Reading a Nanobody Interface, One Substitution at a Time

The target is a Sigma-70-like protein from Streptomyces, and the sequence shown may be only one domain of it.

Target sequence: MGGIEVLEVLIPADLAAFCSRRCPLYARYSSLRTSNWAAGTEIAAAALGDLALLWQEALESPSPAALSWHLLSRRVARSVRGQAADRLHKSLSARQADVVLLRYRLGLTARDAADIMGIATADVLVASRAALRSLP

Starting binder, a nanobody numbered sequentially along its chain: QVQLVESGGGLVQAEGSLRLSCLVSGDISDFFYLGWYRQAPGKQREFVARISNSGSTEYADSVRGRFTISKDNSKKTLYLQMGSLQPEDTAVYYCRLLQDGVYWGQGTQVTVSS

Here is the predicted structure of the unmutated complex.
Amino acid sequence: MGGIEVLEVLIPADLAAFCSRRCPLYARYSSLRTSNWAAGTEIAAAALGDLALLWQEALESPSPAALSWHLLSRRVARSVRGQAADRLHKSLSARQADVVLLRYRLGLTARDAADIMGIATADVLVASRAALRSLP
Amino acid sequence: QVQLVESGGGLVQAEGSLRLSCLVSGDISDFFYLGWYRQAPGKQREFVARISNSGSTEYADSVRGRFTISKDNSKKTLYLQMGSLQPEDTAVYYCRLLQDGVYWGQGTQVTVSS
């Protein structure tokens, strides 16, 4: 365990806190999307690694959360390419499917889902209502 | 590997127009931002305009109202329509992609004469 401390000192405290708050949820989301816990965990870690390399870009963007969610979503989508899409992503737009998954499969409030995705709470509510109209 | 190739630069008189193009090798359906930056002689590279994957646009104050950014996903091409050009718009214009990292083109020269 002593060999890890040097690497952790090189990570900015705000990035570390950001990642720490999100890693468990990213792993859960990715595991659901891939139907595979090990793959989901690896994808979550890889996406946060991407964010670490782009942290200055994130801080200069309107929303670090939006860039972070983009990096995760990109890796998950590429991981499931060529597989049958789940019911939500088959029937709904990506935003609508993600909002439904975060709110109703993972149990997040609209506010927490918005914070995770880096969008306004109102946009989450709009996406929720649109999804309910589209699902049988 | 992602590559960006700009074109459409050249010499134009003040108040003229040019349209820059940036061809992206690879899939641009999952980018975060595509944008244009410019560098005038002796100055640092500065932001000009960017467009998100969803189509939201942002412009530097110095070009707002005169330049229009757009994209064509089927052609994998980013555009910058530049109007009402002034000598101070003279610069090398660079295409930039933010996706899973930052990628730059080689740049295209725009020269605006009096």

All structures and outcomes here are computed, so every change in binding is a prediction and not a measurement.

The first variant carries p.Phe32Trp and p.Arg96His. In the starting design, which is the first baseline, the binder's Phe32 sits in the first CDR loop and packs on Ala66, Leu67 and His70 of the target. The binder's Arg96, in the third CDR loop, forms a salt bridge with the target's Glu57. Regarding the target, the p.Phe32Trp and p.Arg96His variant is predicted to be a much worse binder than the baseline, which therefore stays. The model finds no reliable placement for the new side chains, so there are no new contacts to read. One plausible reason is that histidine, mostly uncharged at neutral pH, is a weaker partner for Glu57 than arginine.

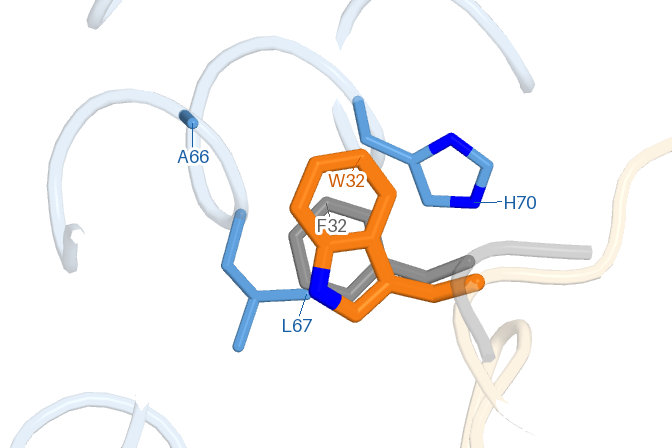
Close-up of p.Phe32Trp, with the old side chain in gray, the new one in orange and the target's Ala66, Leu67 and His70 in blue. These views use one predicted model apiece and draw its polar contacts as dashes; the text follows the consensus of the predictions, so the two can differ.

The next variant combines p.Arg50Trp, p.Asp100Tyr and p.Gly101Trp. In the baseline, the binder's Arg50, in the second CDR loop, only grazes the target's Pro62. Asp100, in the third loop, packs on the target's Arg74 and forms a salt bridge with it, while its neighbor Gly101 lightly touches Leu54. The interface with the target after these three substitutions is predicted to be far less stable, and the baseline is kept. Again no dependable pose emerges. Tyrosine has no negative charge to offer Arg74, which probably contributes, though two bulky tryptophans arrive at the same time and the effects cannot be separated.

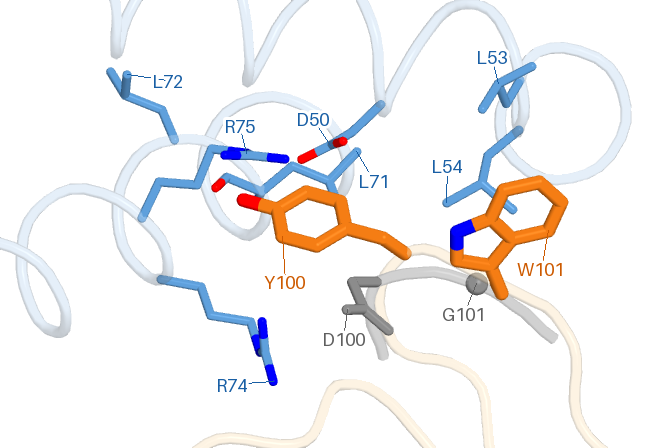
Close-up of p.Asp100Tyr and p.Gly101Trp, laid onto the earlier design's pose, near the target's Leu54, Leu71 and Arg74.

Now consider p.Asp30Glu, p.Phe31Arg and p.Asp100Ala. The binder's Asp30, in the first loop, packs on the target's Arg74, forms a salt bridge with it, and makes a hydrogen bond to His70 through its own backbone. Phe31 makes only slight contact with His70, and Asp100 is the second acidic partner of Arg74. p.Asp30Glu, p.Phe31Arg and p.Asp100Ala / the target: strongly unfavorable, by prediction. The baseline does not change. The new side chains cannot be placed with confidence. The variant removes one negative charge and adds a positive one near Arg74, a likely electrostatic cost.

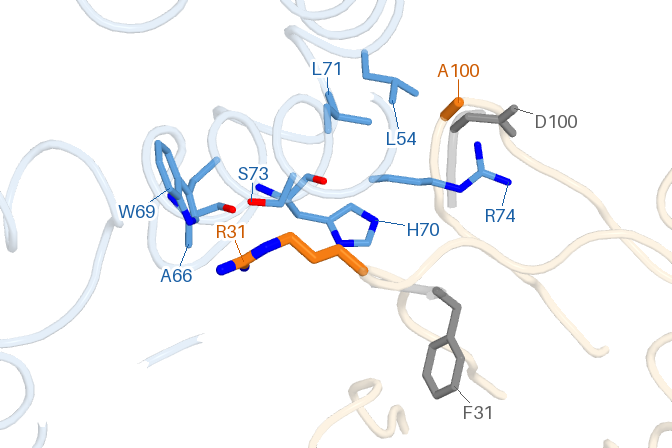
Close-up of p.Asp100Ala and p.Phe31Arg, laid onto the earlier design's pose, near the target's His70 and Arg74.

The following variant has p.Asp30Ser, p.Phe32Ile and p.Asp100Glu. It alters both acidic partners of the target's Arg74, along with the aromatic ring that lies against Ala66, Leu67 and His70. Together these substitutions yield a binder that, compared to the baseline, is predicted to grip the target much less firmly, so the baseline stands. No trustworthy contacts are modelled for the new residues. Position 100 keeps its negative charge here, so the loss may owe more to the missing charge at 30 or the missing ring at 32, but the variant does not separate them.

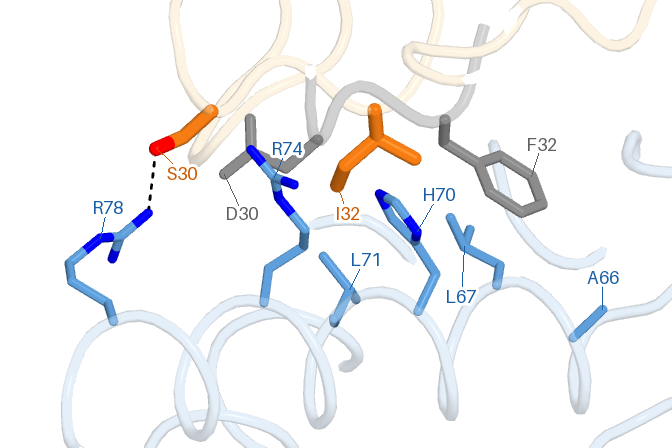
Close-up of p.Phe32Ile and p.Asp30Ser near the target's Ala66, Leu67, His70 and Arg74.

Another variant brings p.Asp30Trp, p.Arg50Phe and p.Asp100Val. The first and third replace the two aspartates that face the target's Arg74; the second replaces the arginine that grazes Pro62. Judged against the baseline, the three together are predicted to confer greatly diminished binding to the target, and the baseline is retained. The model offers no firm pose. Both negative charges beside Arg74 are gone, which is the simplest likely reason, since neither tryptophan nor valine can form a salt bridge.

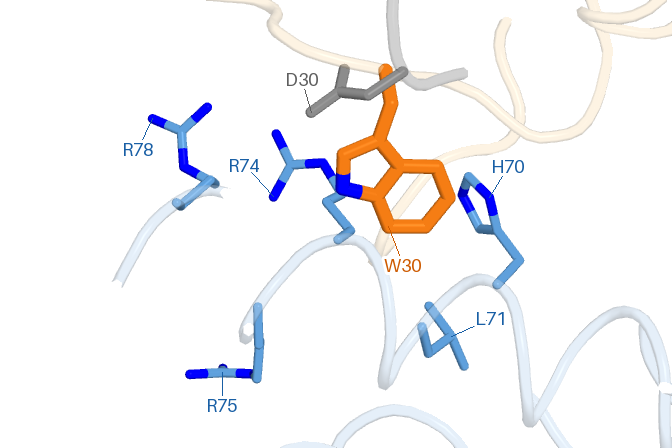
Close-up of p.Asp30Trp, laid onto the earlier design's pose, near the target's His70, Leu71 and Arg74.

Next come p.Phe32Ala and p.Arg96Thr. Phe32 is still the residue packed on Ala66, Leu67 and His70, and Arg96 still pairs with Glu57 of the target. With p.Phe32Ala and p.Arg96Thr, the binder is expected to hold the target far less firmly, and the baseline remains. The replacements have no confidently modelled contacts. Alanine is much smaller than phenylalanine and threonine carries no charge, so both the packing and the ion pair are probably weakened.

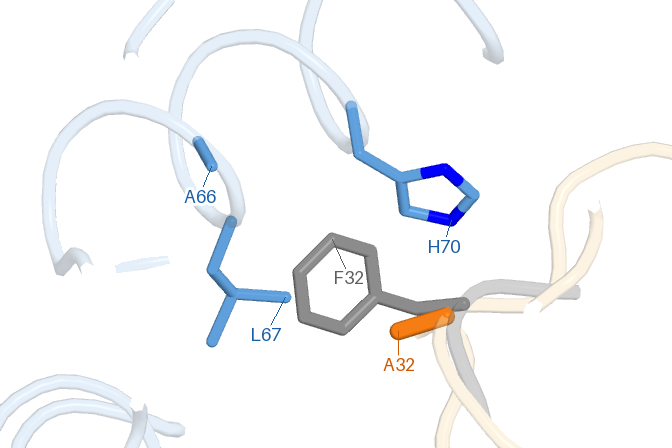
Close-up of p.Phe32Ala, laid onto the earlier design's pose, near the target's Ala66, Leu67 and His70.

The variant with p.Ile28Val, p.Ser54Gly and p.Gln99Arg touches all three CDR loops. Ile28 and Ser54 have no steady contact with the target, while Gln99, in the third loop, packs on Arg74. Regarding the target, this variant is predicted to be a better binder than the baseline, and it becomes the new baseline. Arg99 still packs on the target's Arg74, despite the like charges, and its backbone now hydrogen-bonds to His70, a bond that Asp30's backbone gives up. Elsewhere, the binder's Arg50 gains a salt bridge with Glu57 and a side-chain hydrogen bond to the backbone of Glu60. These new polar contacts plausibly outweigh the repulsion at Arg74, but no single substitution can be credited.

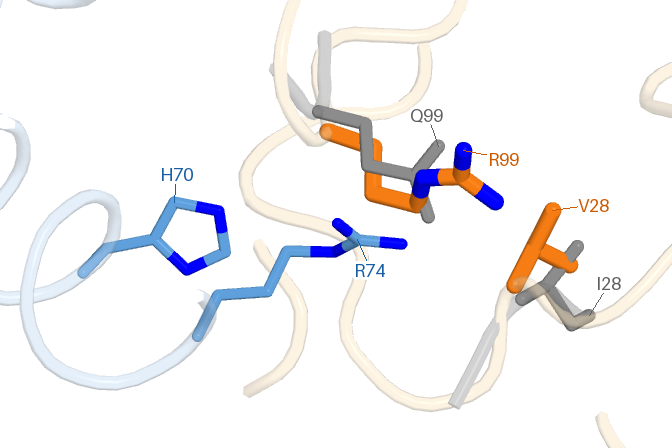
Close-up of p.Gln99Arg and p.Ile28Val near the target's His70 and Arg74.

On this baseline, the next variant makes p.Leu98Tyr and p.Arg99Gln, the latter restoring the original residue. Leu98, in the third loop, packs on the target's Leu54, Glu57 and Leu67, and Arg99 has the contacts just described. The interface with the target after p.Leu98Tyr and p.Arg99Gln is predicted to be far less stable, so the baseline holds. No reliable pose is found. Tyrosine is larger and more polar than leucine, and may suit a spot lined by Leu54 and Leu67 less well.

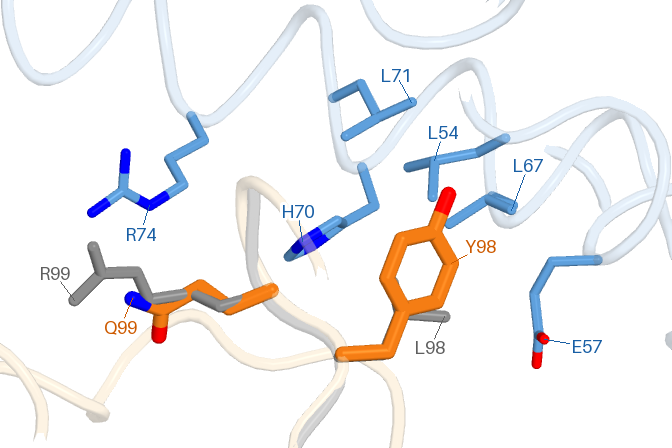
Close-up of p.Leu98Tyr and p.Arg99Gln, laid onto the earlier design's pose, near the target's Leu54, Glu57, Leu67 and Arg74.

The next variant pairs p.Tyr33Met with p.Glu58Asp. The binder's Tyr33, in the first loop, lightly touches Glu57, Ser61 and Pro62 of the target, and Glu58, in the second loop, has no steady contact. p.Tyr33Met and p.Glu58Asp / the target: favorable, by prediction. This variant becomes the baseline. Met33 keeps only a light touch on Pro62, and Asp58 still makes no steady contact. Around them, Arg50 now packs on Pro62 but loses its salt bridge with Glu57, while Val102 packs on Glu57 and Leu98 no longer does. With contacts both gained and lost, the list does not clearly explain the improvement.

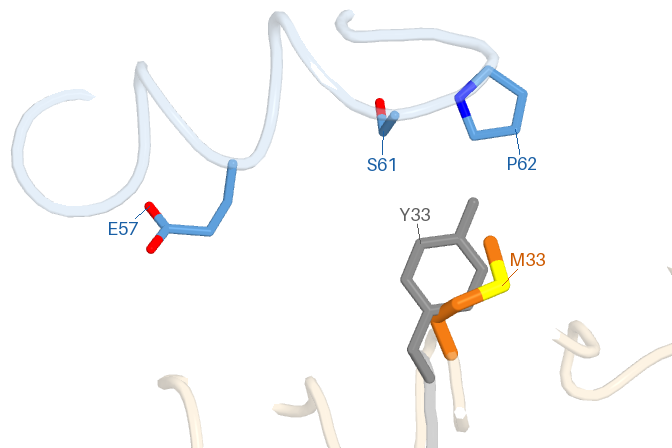
Close-up of p.Tyr33Met near the target's Glu57, Ser61 and Pro62.

Then come p.Arg50Leu, p.Leu98Met and p.Asp100Tyr. At this stage Arg50 packs on the target's Pro62 and its side chain hydrogen-bonds to the backbone of Glu60; Leu98 packs on Leu54 and Leu67; Asp100 packs on and pairs with Arg74. This combination yields a binder that, compared to the baseline, is predicted to grip the target much less firmly, and it is not carried forward. Its new side chains have no dependable placement. Leucine cannot replace arginine's side-chain hydrogen bond, nor tyrosine the aspartate's charge, so lost polar contacts are a reasonable suspect.

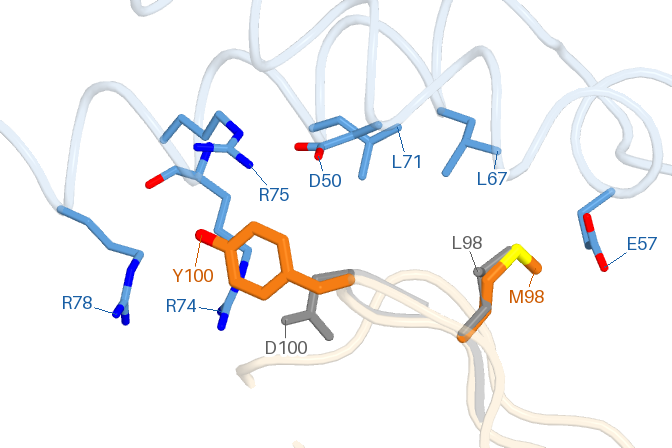
Close-up of p.Asp100Tyr and p.Leu98Met, laid onto the earlier design's pose, near the target's Glu57, Leu67, Leu71 and Arg74.

The variant with p.Gly101Arg and p.Val102Ala changes two neighbors in the third loop. Gly101 brushes the target's Leu54, and Val102 packs on Glu57. Judged against the baseline, the pair is predicted to confer improved binding to the target, and this variant is the new baseline. Arg101 still only brushes Leu54, and Ala102 lightly touches Leu54 and Glu57. Arg96 now has its salt bridge with Glu60, and Leu98 packs on Glu57 instead of Leu54 and Leu67. Asp100 loses its salt bridge with Arg74 but still packs there. An added positive charge near a surface that includes Glu57 and Glu60 may help, although the contacts alone do not settle it.

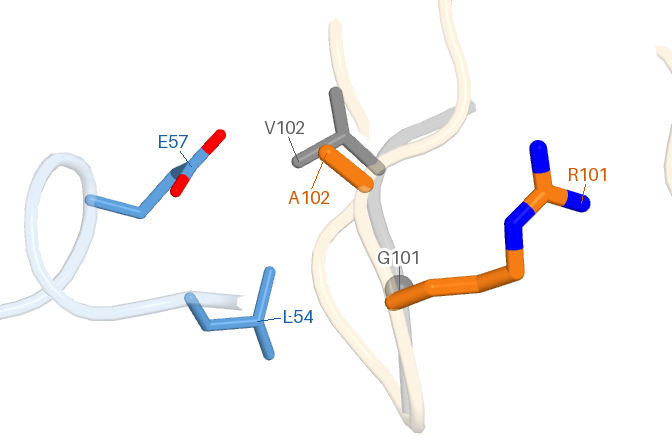
Close-up of p.Val102Ala and p.Gly101Arg near the target's Leu54 and Glu57.

Against that baseline stands a variant with p.Phe32Tyr and p.Arg101Met. Phe32 packs on Ala66, Leu67 and His70 of the target as before, and Arg101 grazes Leu54. With p.Phe32Tyr and p.Arg101Met, the binder is predicted to hold the target far less firmly, so the baseline is unchanged. This time the contacts can be read: Tyr32 packs on the same three residues and Met101 still grazes Leu54. Arg96 returns from Glu60 to Glu57, and Leu98 returns from Glu57 to Leu54 and Leu67. Such similar contacts do not explain so large a predicted loss.

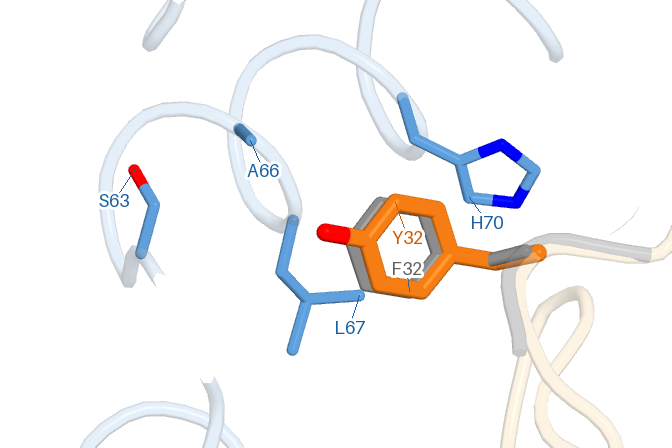
Close-up of p.Phe32Tyr near the target's Ser63, Ala66, Leu67 and His70.

A further variant has p.Arg99Ile, p.Arg101Gly and p.Ala102Val, the last two restoring the original residues. Arg99 packs on the target's Arg74 and hydrogen-bonds to His70 through its backbone; Arg101 and Ala102 make light contacts, with Leu54 and with Leu54 and Glu57 respectively. Regarding the target, this variant is predicted to be a much worse binder than the baseline, which stays. Ile99 keeps both the packing and the backbone bond, Gly101 touches Leu54 lightly, and Val102 packs on Glu57. Arg96 again pairs with Glu57 rather than Glu60, and Leu98 again packs on Leu54 and Leu67. Two positive charges are lost, which may matter even though the local contacts look sound.

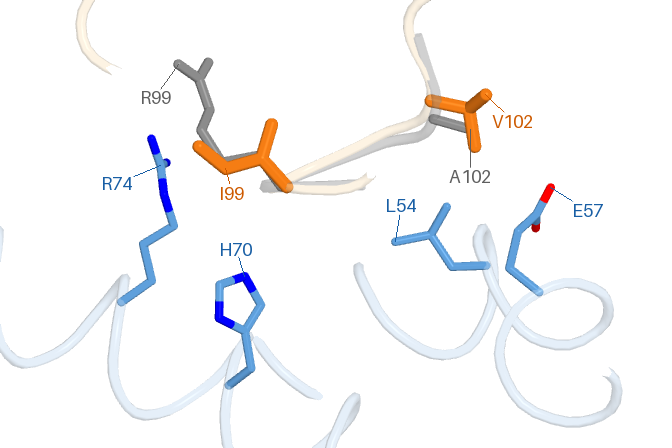
Close-up of p.Arg99Ile and p.Ala102Val near the target's Leu54, Glu57, His70 and Arg74.

Consider next p.Phe32Tyr, p.Arg96Pro and p.Leu98Pro. In the baseline, Phe32 has its usual packing, Arg96 forms a salt bridge with the target's Glu60, and Leu98 packs on Glu57. The interface with the target after these substitutions is predicted to be far less stable, and the baseline is kept. No pose can be trusted. Proline at 96 cannot supply arginine's charge, and two prolines probably restrict the loop's backbone as well.

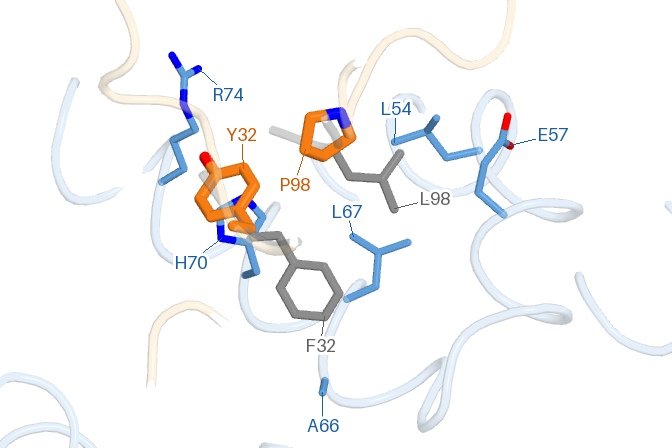
Close-up of p.Phe32Tyr and p.Leu98Pro, laid onto the earlier design's pose, near the target's Glu57, Ala66, Leu67 and His70.

The next variant joins p.Phe32Tyr to p.Arg99Gln. The residues replaced are the ring on Ala66, Leu67 and His70, and the arginine that packs on the target's Arg74 while its backbone bonds to His70. p.Phe32Tyr and p.Arg99Gln / the target: strongly unfavorable, by prediction. The baseline remains. Tyr32 again packs on the same three residues, and Gln99 still packs on Arg74, but the backbone bond to His70 is gone, as is the salt bridge between Arg96 and Glu60. Those two lost polar contacts are a likely part of the reason.

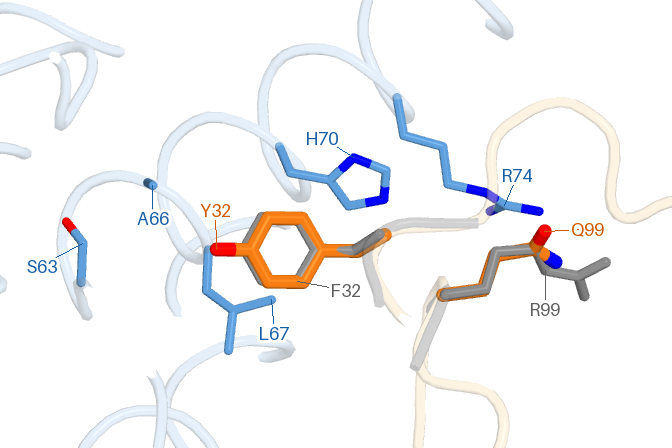
Close-up of p.Phe32Tyr and p.Arg99Gln near the target's Ala66, Leu67, His70 and Arg74.

The variant with p.Phe32Ile and p.Arg99Lys alters the same two positions, whose baseline contacts are unchanged. It yields a binder that, compared to the baseline, is predicted to grip the target much less firmly, and the baseline stands. The model gives no confident contacts for either new residue. Lysine keeps the positive charge at 99, so the loss of the aromatic ring at 32 may weigh more, though the two are not tested apart.

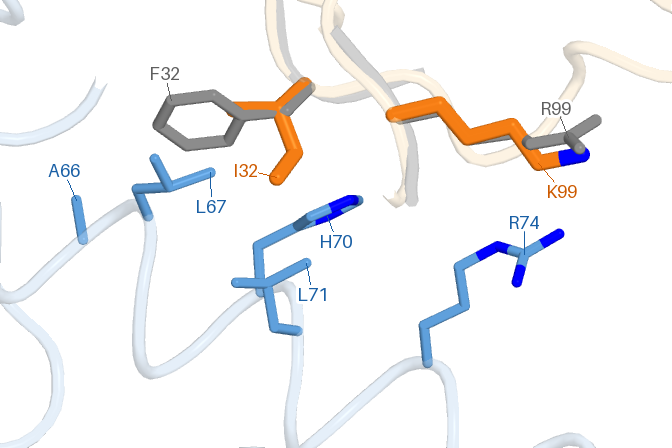
Close-up of p.Phe32Ile and p.Arg99Lys, laid onto the earlier design's pose, near the target's Ala66, Leu67, His70 and Arg74.

The best design overall is therefore the variant that introduced p.Gly101Arg and p.Val102Ala, which also carries the substitutions accepted before it. It is predicted to bind far better than the starting design, with a confidently modelled interface.

Final sequence: QVQLVESGGGLVQAEGSLRLSCLVSGDVSDFFMLGWYRQAPGKQREFVARISNGGSTDYADSVRGRFTISKDNSKKTLYLQMGSLQPEDTAVYYCRLLRDRAYWGQGTQVTVSS

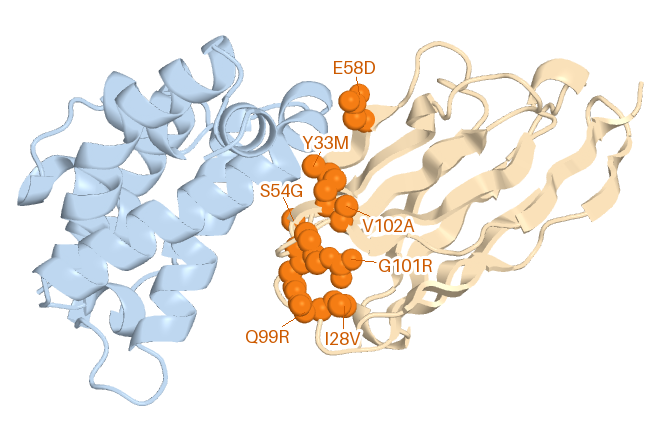
The whole final complex, with the target in pale blue, the binder in pale orange, and the side chains that differ from the start as orange spheres.

What does this target want from a binder? The predictions favor phenylalanine at position 32, against the helical patch of Ala66, Leu67 and His70. Tryptophan, tyrosine, isoleucine and alanine all accompany large predicted losses there, always alongside other substitutions, and tyrosine fares poorly even where it keeps the same contacts.

Near the target's Arg74, they favor aspartate at 30 and 100. In the final design Asp30 holds the salt bridge and Asp100 packs. Every variant that replaces either one is predicted to be much worse, even when glutamate preserves a charge, though never with one change alone.

Facing Glu57, Glu60 and Pro62, arginine is favored at 50 and 96, where it can pair with an acid or reach a backbone. Aromatic or aliphatic replacements at 50, and histidine, threonine or proline at 96, all belong to losing combinations. Leucine at 98 likewise outlasts tyrosine, methionine and proline. In the framework, Tyr37 adds a hydrogen bond to Glu60 and packs on it.

Arginine at 99 is favored despite its like-charged neighbor Arg74; glutamine, isoleucine and lysine there all appear in losing variants. Methionine at 33, and arginine at 101 with alanine at 102, arrive in improved variants, but their separate contributions are unknown, as are those of the changes at 28, 54 and 58, which make no steady contact.

In short, the predictions favor keeping the ring at 32, the acids near Arg74 and the arginines near Glu57 and Glu60, and avoiding substitutions that remove them. They also advise caution: a variant can keep nearly all its contacts and still be predicted to bind much worse.